Target, acylphosphatase from jawed vertebrates (possibly one domain of it): MKAKTALFQTLFLYLLLLKATTMSEELLSVDYEVYGKVQGVFFRKYTQSEGKKLGLVGWVQNTPAGTVQGQLQGPASKVKQMQEWLRTTGSPQSRIIKAEFNNEKTIENLDFKDFKVAR

Starting design, a nanobody: QVQLQESGGGLVQAGGSLRLSCAASGSPVSLYVTTWYRQAPGKQREWVATMNTAGNTFYASSVEGRFTLSRDNAKNTVYLQMNSLKPEDTAVYYCNLRRGSADYWGQGTQVTVSS

In silico complex, binder last:
Amino acid sequence: MKAKTALFQTLFLYLLLLKATTMSEELLSVDYEVYGKVQGVFFRKYTQSEGKKLGLVGWVQNTPAGTVQGQLQGPASKVKQMQEWLRTTGSPQSRIIKAEFNNEKTIENLDFKDFKVAR
Amino acid sequence: QVQLQESGGGLVQAGGSLRLSCAASGSPVSLYVTTWYRQAPGKQREWVATMNTAGNTFYASSVEGRFTLSRDNAKNTVYLQMNSLKPEDTAVYYCNLRRGSADYWGQGTQVTVSS
């Protein structure tokens, strides 16, 4: 009885681990643009910091039109978390009116090695 | 890698129209934020208009309502349609393409508006 229970628990934990390792997360690439009070408020620095914290790669850049643009790449769940941060949070002094996302696609390889602020 | 060729400048009477072209080679123009600047003699370079990668357009107040950006992906070209031209629009017009660390400029095209 106790040996049979321990074997079942060990097999169950093994199957959970096997399932987790076989359900590897797809990589996504997405382009973004953020509208609002998003320049002159350290938005790019905070975006870089949040992207790195989430293990994402890409870039962030001010545009002449007063928006912030960039590209995000990484595991799908982390990309989606970053999209929510861009939609709702941003830097402390920013005021986000909206965030747009375009060209969302599955990728096989990351196109960047880091998350950079582009001038 | 990416090369830009502006064209379409020239001499035009006030009230007239010109269409500037920014033709790119080496990469799809739609991947870049496209910006037109202009510079009159003795003046600082001035922002005119921007098209983002989604195709949304933004204009300086001095040209809003008179100038229109458009993009033809098949020709890999961004256009600046300039209507109701004024002598104050006289300048060299420059096209710029930017995406992350990439930053490309054309040579400029002269626009001269006579009164």

Every structure and binding effect described here is a model's prediction, not a laboratory finding. Residues are numbered sequentially along each chain shown.

Mutant 1: N52Y, R98A, R99K

Q: The binder's N52 sits in CDR2, and R98 and R99 sit in CDR3. What happens when they become Y, A and K together?

A: Predicted binding is weaker, so the starting design stays the working design. There, N52 hydrogen-bonds to the target's E33 and Y35, R98 hydrogen-bonds to the backbone of target R119, and R99 lies against target W59 while hydrogen-bonding to target Q71. The mutant has no reliable modelled pose, so its new contacts can't be read. One likely factor is R98A, since alanine has no polar group to replace arginine's hydrogen bond, but the three edits can't be separated.

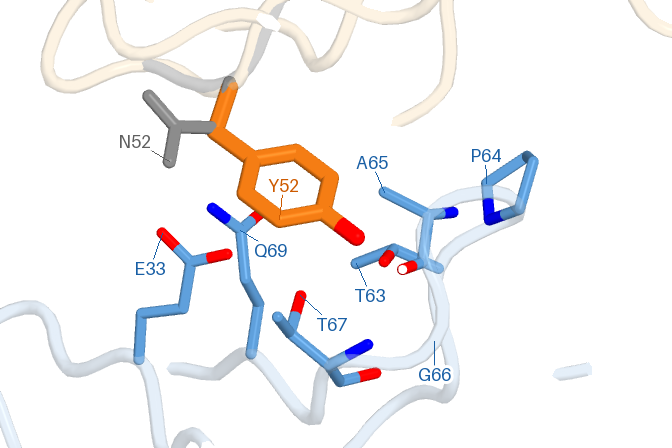
Close-up of N52Y laid onto the earlier design's pose, near target E33, T63 and A65; the old side chain is gray, the new one orange and the target's residues blue. Each close-up shows one of several predicted models, with close polar atoms joined by dashes; the text counts only contacts that most of the models share.

Mutant 2: A54F, F58R, S101A

Q: Two edits fall in CDR2 (A54F and F58R) and one in CDR3 (S101A). How does the set compare with the starting design?

A: It outperforms it in silico, and all three edits carry forward into the working design. A54 only grazes target N102, whereas F54 covers target E33, E100, F101 and N102. At 58, phenylalanine's contact with target Y35 and A65 gives way to arginine's contact with A65, plus a hydrogen bond to that residue's backbone. Residue 101 stays at the fringe, near target A118, and the unchanged binder V33 now rests on target T63. The larger, aromatic F54 probably helps by burying more surface, though the gain belongs to the set.

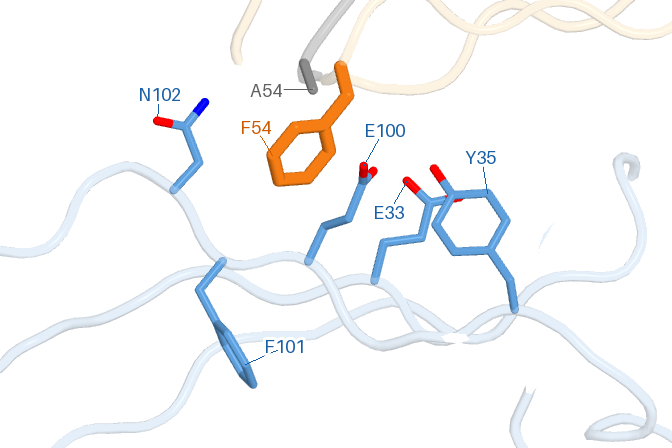
Close-up of A54F with target E33, Y35, E100, F101 and N102.

Mutant 3: V33L, N52R, R98S

Q: V33 is in CDR1, N52 in CDR2 and R98 in CDR3. What does the working design do with L, R and S at these positions?

A: Predicted binding is far weaker, and the working design is unchanged. Before the edits, V33 touches target T63, N52 hydrogen-bonds to target E33 and Y35, and R98 reaches the backbone of target R119. Afterwards the model can't place the binder dependably. Serine is much shorter than arginine, so the bond to R119 may be out of reach. Charge alone doesn't explain R52, because a positive side chain near the acidic E33 looks reasonable on paper.

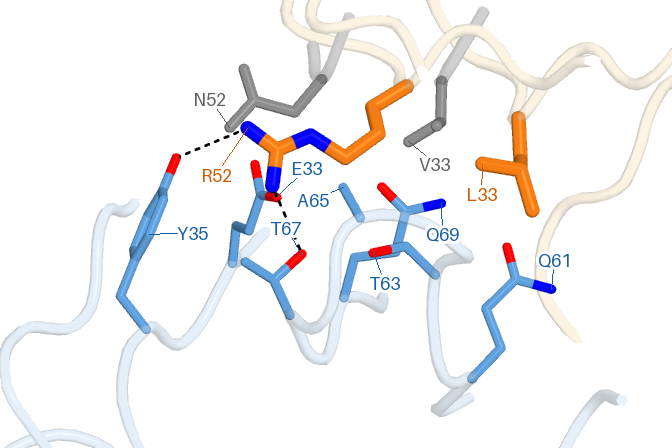
Close-up of N52R and V33L with target E33, Y35, T63 and A65 among the residues drawn.

Mutant 4: T50S

Q: This is a single edit in CDR2 that trims one methyl group from the side chain. Does so small a change matter?

A: It underperforms by a wide margin in silico, and T50 stays. In the working design T50 lies against target A65, in a loop. Serine keeps the hydroxyl but loses the methyl, which may cost some nonpolar contact with that alanine. Even so, a large drop from such a small edit is more than the contacts explain, and the mutant has no dependable pose to consult.

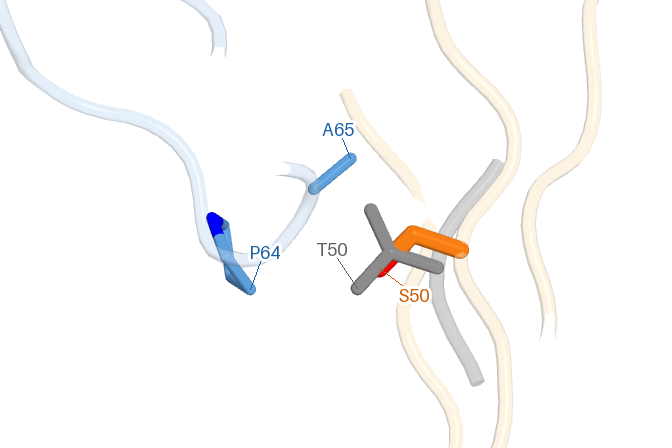
Close-up of T50S with target P64 and A65.

Mutant 5: V33Q, R58F, G100V

Q: Here CDR1, CDR2 and CDR3 each take one edit. What is the combined effect?

A: Predicted binding drops sharply, and the working design stands. V33 had touched target T63, R58 had held target A65 through contact and a backbone-directed hydrogen bond, and G100 had used its own backbone to hydrogen-bond to target Q61. None of these can be confirmed in the mutant. Valine's bulk at 100 may disturb a spot where glycine has no side chain to accommodate, but the edits are not tested separately here.

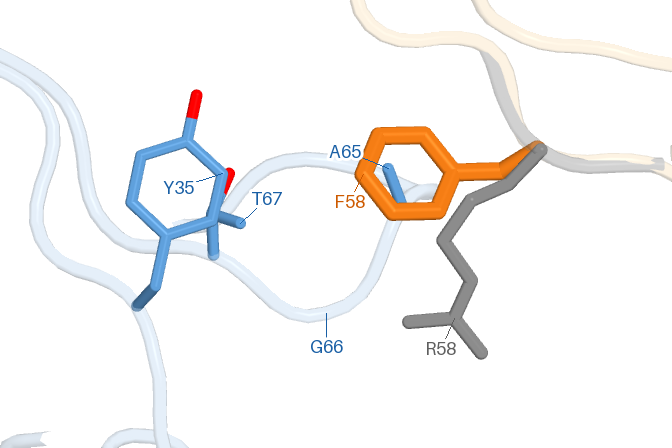
Close-up of R58F laid onto the earlier design's pose, with target Y35, A65, G66 and T67.

Mutant 6: N56P

Q: One CDR2 residue changes from asparagine to proline. What follows?

A: Far weaker predicted binding follows, and N56 is kept. In the working design N56 hydrogen-bonds to target Y35, on a strand. Proline's side chain is nonpolar and can't take over that bond, and its ring also stiffens the loop, so either effect could contribute. With this edit alone, the model loses its grip on where the binder sits.

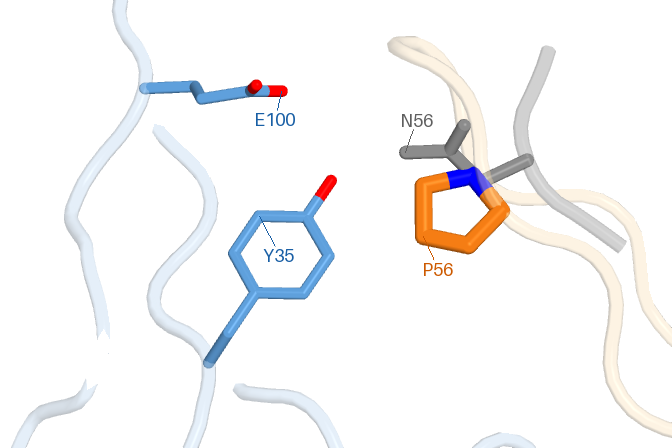
Close-up of N56P with target Y35 and E100.

Mutant 7: N52L, N56L, R58I

Q: Three polar CDR2 side chains become greasy ones. How does the working design respond?

A: It responds badly: the mutant ranks far below it in silico and is set aside. The edits remove polar groups that bond to target E33 and Y35 (from N52), Y35 again (from N56) and the backbone of A65 (from R58). Losing all of this at once is a plausible reason, since leucine and isoleucine can't form side-chain hydrogen bonds. Which edit matters most is unresolved, and no trustworthy pose shows what replaces the lost contacts.

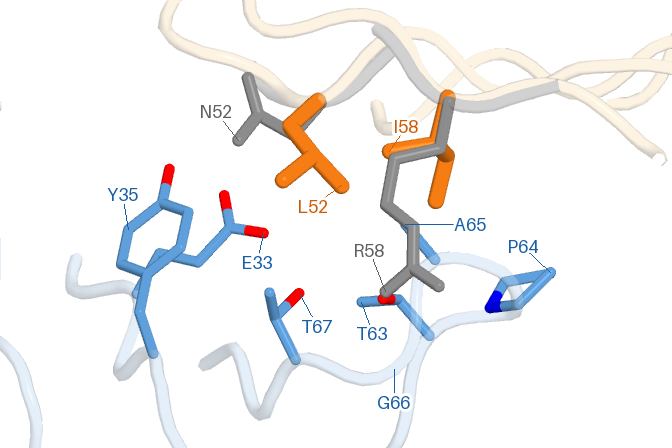
Close-up of R58I and N52L laid onto the earlier design's pose, with target E33, Y35, T63 and A65 among the residues drawn.

Mutant 8: V33I, F54A, R58D

Q: V33I is a subtle CDR1 edit, while F54A and R58D are larger changes in CDR2. Where does this leave predicted binding?

A: It is far weaker, and the working design holds. F54 had covered target E33, E100, F101 and N102, and R58 had engaged A65. Alanine gives up the aromatic surface, yet it also merely restores the starting residue at 54, so that loss alone seems too little to explain the collapse. R58D reverses a charge and may add to it. The binding pose is no longer predicted with any assurance.

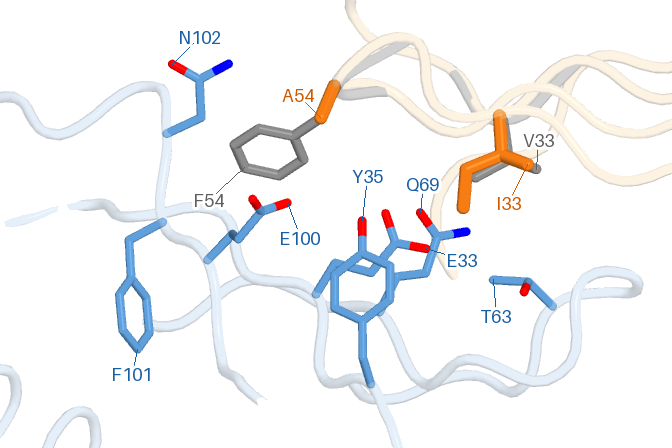
Close-up of F54A and V33I laid onto the earlier design's pose, with target E33, T63, E100, F101 and N102 among the residues drawn.

Mutant 9: N52Y, T53F, F54G

Q: Three neighbors in CDR2 change, with aromatic rings arriving at 52 and 53 and one leaving 54. Is that a fair exchange?

A: Not by the model's reckoning: predicted binding is far weaker, and the edits are dropped. N52 had bonded to target E33 and Y35, T53 had only skimmed target E33 and Q69, and F54 had covered E33, E100, F101 and N102. Glycine has no side chain to cover that patch, and rings next door may not make up for it. Without a firm pose, this remains a guess.

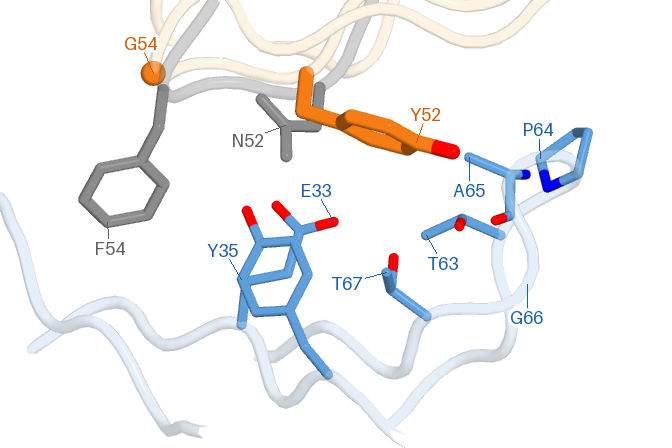
Close-up of N52Y and F54G laid onto the earlier design's pose, with target E33, Y35, T63 and A65 among the residues drawn.

Mutant 10: T50R, F54P, G100S

Q: What if CDR2 takes T50R and F54P while CDR3 takes G100S?

A: The mutant underperforms heavily in silico, leaving the working design as it was. T50 had rested on target A65, F54 on the E33, E100, F101 and N102 patch, and G100 had made its backbone hydrogen bond to target Q61. Arginine is far larger than threonine and may not fit against A65. The other two edits could matter as much, and the uncertain pose doesn't separate them.

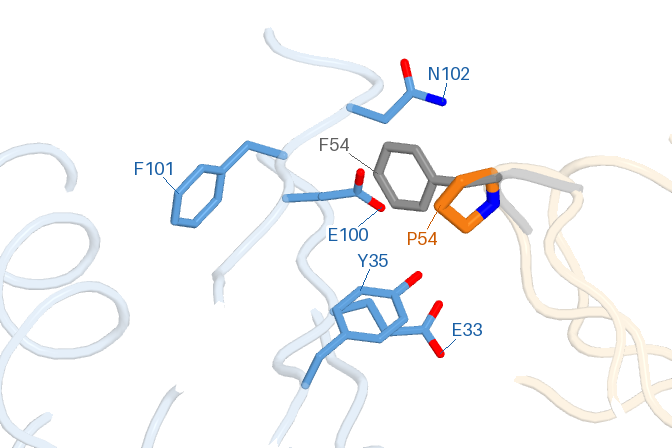
Close-up of F54P laid onto the earlier design's pose, with target E33, Y35, E100, F101 and N102.

Mutant 11: N52L

Q: Now a single CDR2 edit swaps a polar side chain for a nonpolar one. What does it do alone?

A: Predicted binding is stronger, and L52 joins the working design. N52's hydrogen bonds to target E33 and Y35 disappear, but L52 touches E33, Y35, T63 and A65. The broader nonpolar contact probably outweighs the lost polar bonds. Since this edit is favorable alone, the collapse of mutant 7 more likely traces to N56L, R58I or the combination.

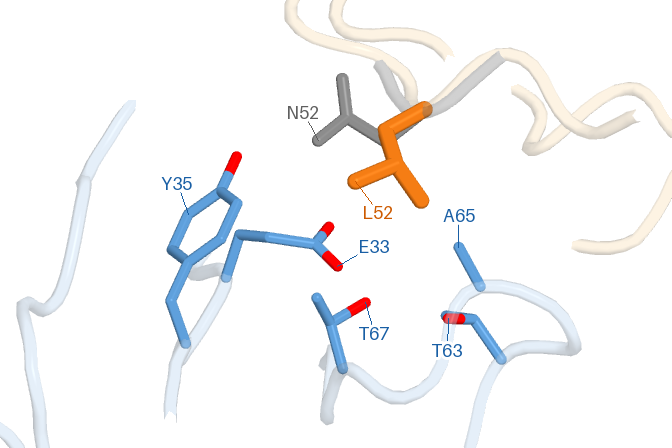
Close-up of N52L with target E33, Y35, T63, A65 and T67.

Mutant 12: L52D, R58N, G100A

Q: CDR2 takes an acid at 52 and an asparagine at 58, and CDR3 gains a methyl group at 100. How does this compare?

A: It falls far short of the working design in silico, so L52, R58 and G100 remain. L52 had spread over target E33, Y35, T63 and A65, R58 had held A65, and G100's backbone had bonded to Q61. An aspartate near the target's acidic E33 would probably be repelled. The other edits may contribute, and the model offers no convincing pose to judge them by.

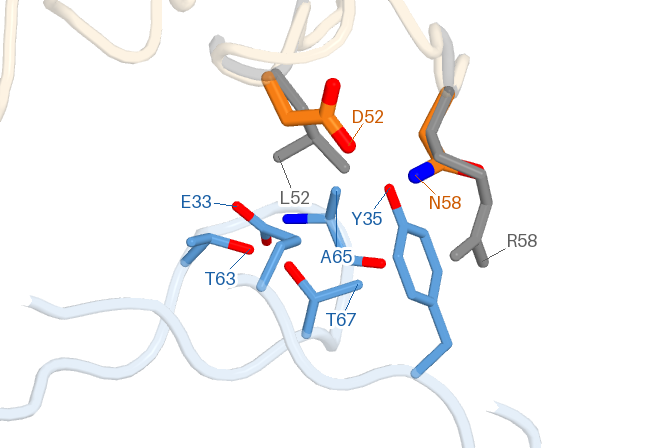
Close-up of L52D and R58N laid onto the earlier design's pose, with target E33, Y35, T63, A65 and T67.

Mutant 13: R58F

Q: This single CDR2 edit replaces a charged side chain with an aromatic one. Does it shift the prediction?

A: Hardly: predicted binding is about the same, and the working design keeps R58. Both side chains touch target A65, but phenylalanine lacks arginine's hydrogen bond to that residue's backbone. Its nonpolar ring may compensate for the missing bond.

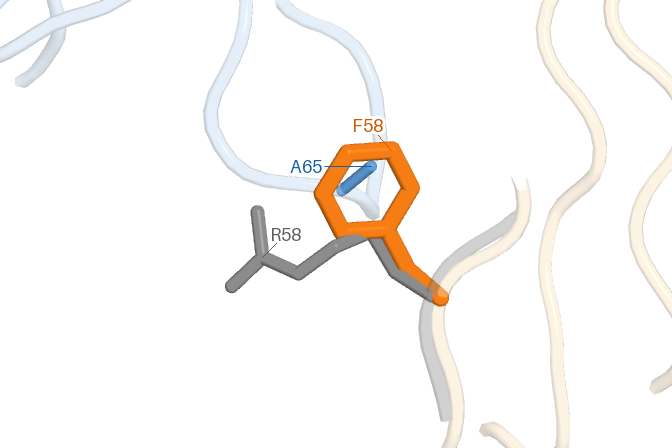
Close-up of R58F with target A65.

Mutant 14: F54Y, R58Q, G100P

Q: F54Y adds only a hydroxyl in CDR2, R58Q removes a charge nearby, and G100P stiffens CDR3. What is the result?

A: Predicted binding is much weaker, and nothing carries forward. F54 had covered target E33, E100, F101 and N102, R58 had held A65, and G100 had bonded to Q61 through its backbone. Proline restricts the backbone just where that last bond is made, which makes G100P a reasonable suspect. It is not isolated, though, and the pose can't be relied on.

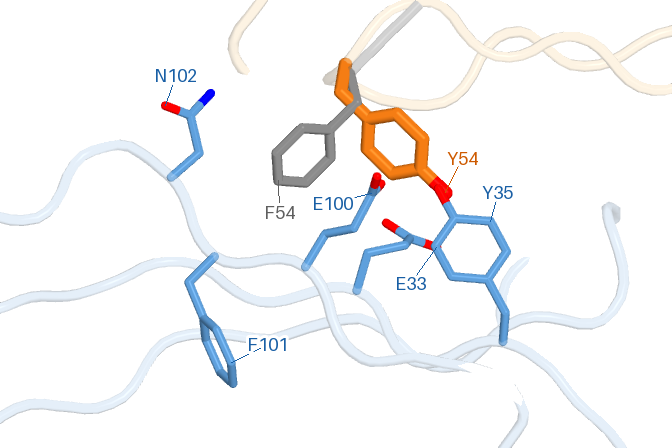
Close-up of F54Y laid onto the earlier design's pose, with target E33, Y35, E100, F101 and N102.

Mutant 15: L52N, N56R, R58F

Q: All three edits are in CDR2. L52N and R58F bring back starting residues, while N56R introduces a new charge. What happens?

A: The mutant outperforms the working design by a large margin in silico and replaces it. N52 regains its hydrogen bonds to target E33 and Y35, and F58 touches Y35, A65 and T67. R56 keeps the hydrogen bond to Y35, adds contact with it and forms a salt bridge with target E100, despite sitting close to the like-charged K98. That new charge pairing is the likeliest source of the gain, since R58F alone was neutral and N52L alone was favorable, but the set was not split.

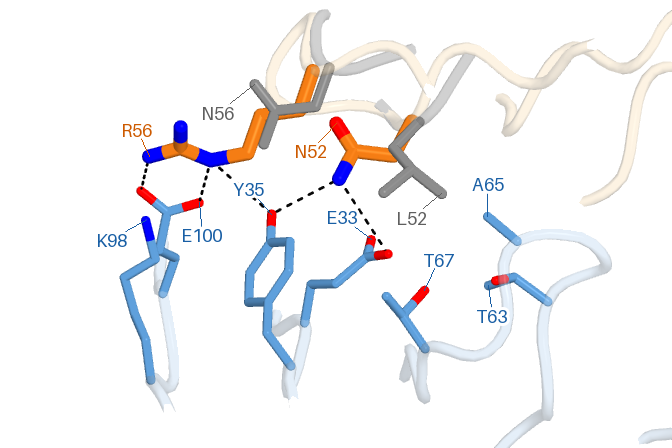
Close-up of L52N and N56R with target E33, Y35, K98 and E100 among the residues drawn.

Mutant 16: R56E

Q: One CDR2 edit reverses the charge at 56. How much depends on it?

A: A great deal, it seems: predicted binding is far weaker, and R56 stays. R56 had bonded to target Y35 and paired with E100. Glutamate would probably repel E100 instead, and its possible attraction to nearby K98 evidently doesn't rescue the prediction. The model can't settle on a pose.

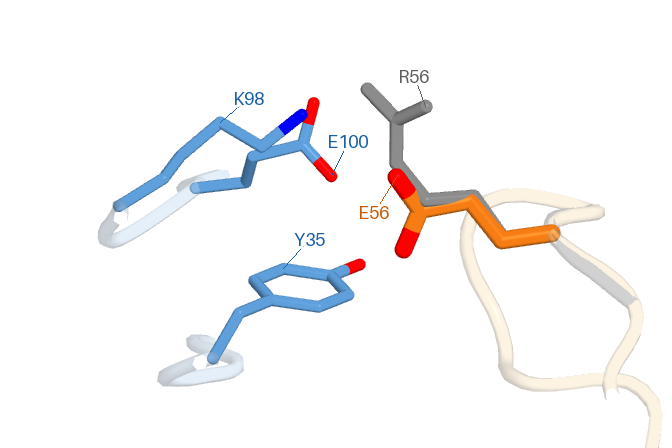
Close-up of R56E laid onto the earlier design's pose, with target Y35, K98 and E100.

What this target wants from a binder

The best design overall is mutant 15, with far stronger predicted binding than the start. It differs from the start by A54F, N56R and S101A.

Final design: QVQLQESGGGLVQAGGSLRLSCAASGSPVSLYVTTWYRQAPGKQREWVATMNTFGRTFYASSVEGRFTLSRDNAKNTVYLQMNSLKPEDTAVYYCNLRRGAADYWGQGTQVTVSS

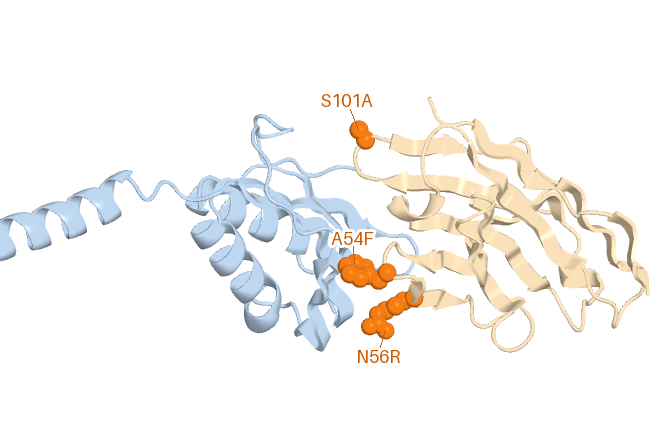
The whole final complex, with the target pale blue, the binder pale orange and the side chains that differ from the start shown as orange spheres.

The predictions favor a CDR2 that combines polar, charged and aromatic side chains. Position 56 gives the clearest lesson: arginine suits the spot beside target Y35 and E100, asparagine is workable, and proline or glutamate alone is very costly. Position 54 seems to want phenylalanine over target E33, E100, F101 and N102, though its gain and every later replacement came with other edits. Position 52 accepts asparagine, which bonds to E33 and Y35, or leucine, which spreads over nonpolar surface; tyrosine, arginine and aspartate appear only in weaker combinations. Position 58 tolerates phenylalanine or arginine against A65. Position 50 favors threonine, as even serine alone is costly, for reasons the contacts don't fully show.

In CDR3, the predictions favor keeping R98 for the backbone of target R119, R99 for D31, W59 and Q71, and G100 for its backbone bond to Q61. All edits there were tested in company, so the evidence is suggestive only. The main things to avoid are acidic side chains facing target E33 or E100, proline at 56, and several simultaneous changes to contacts that already work.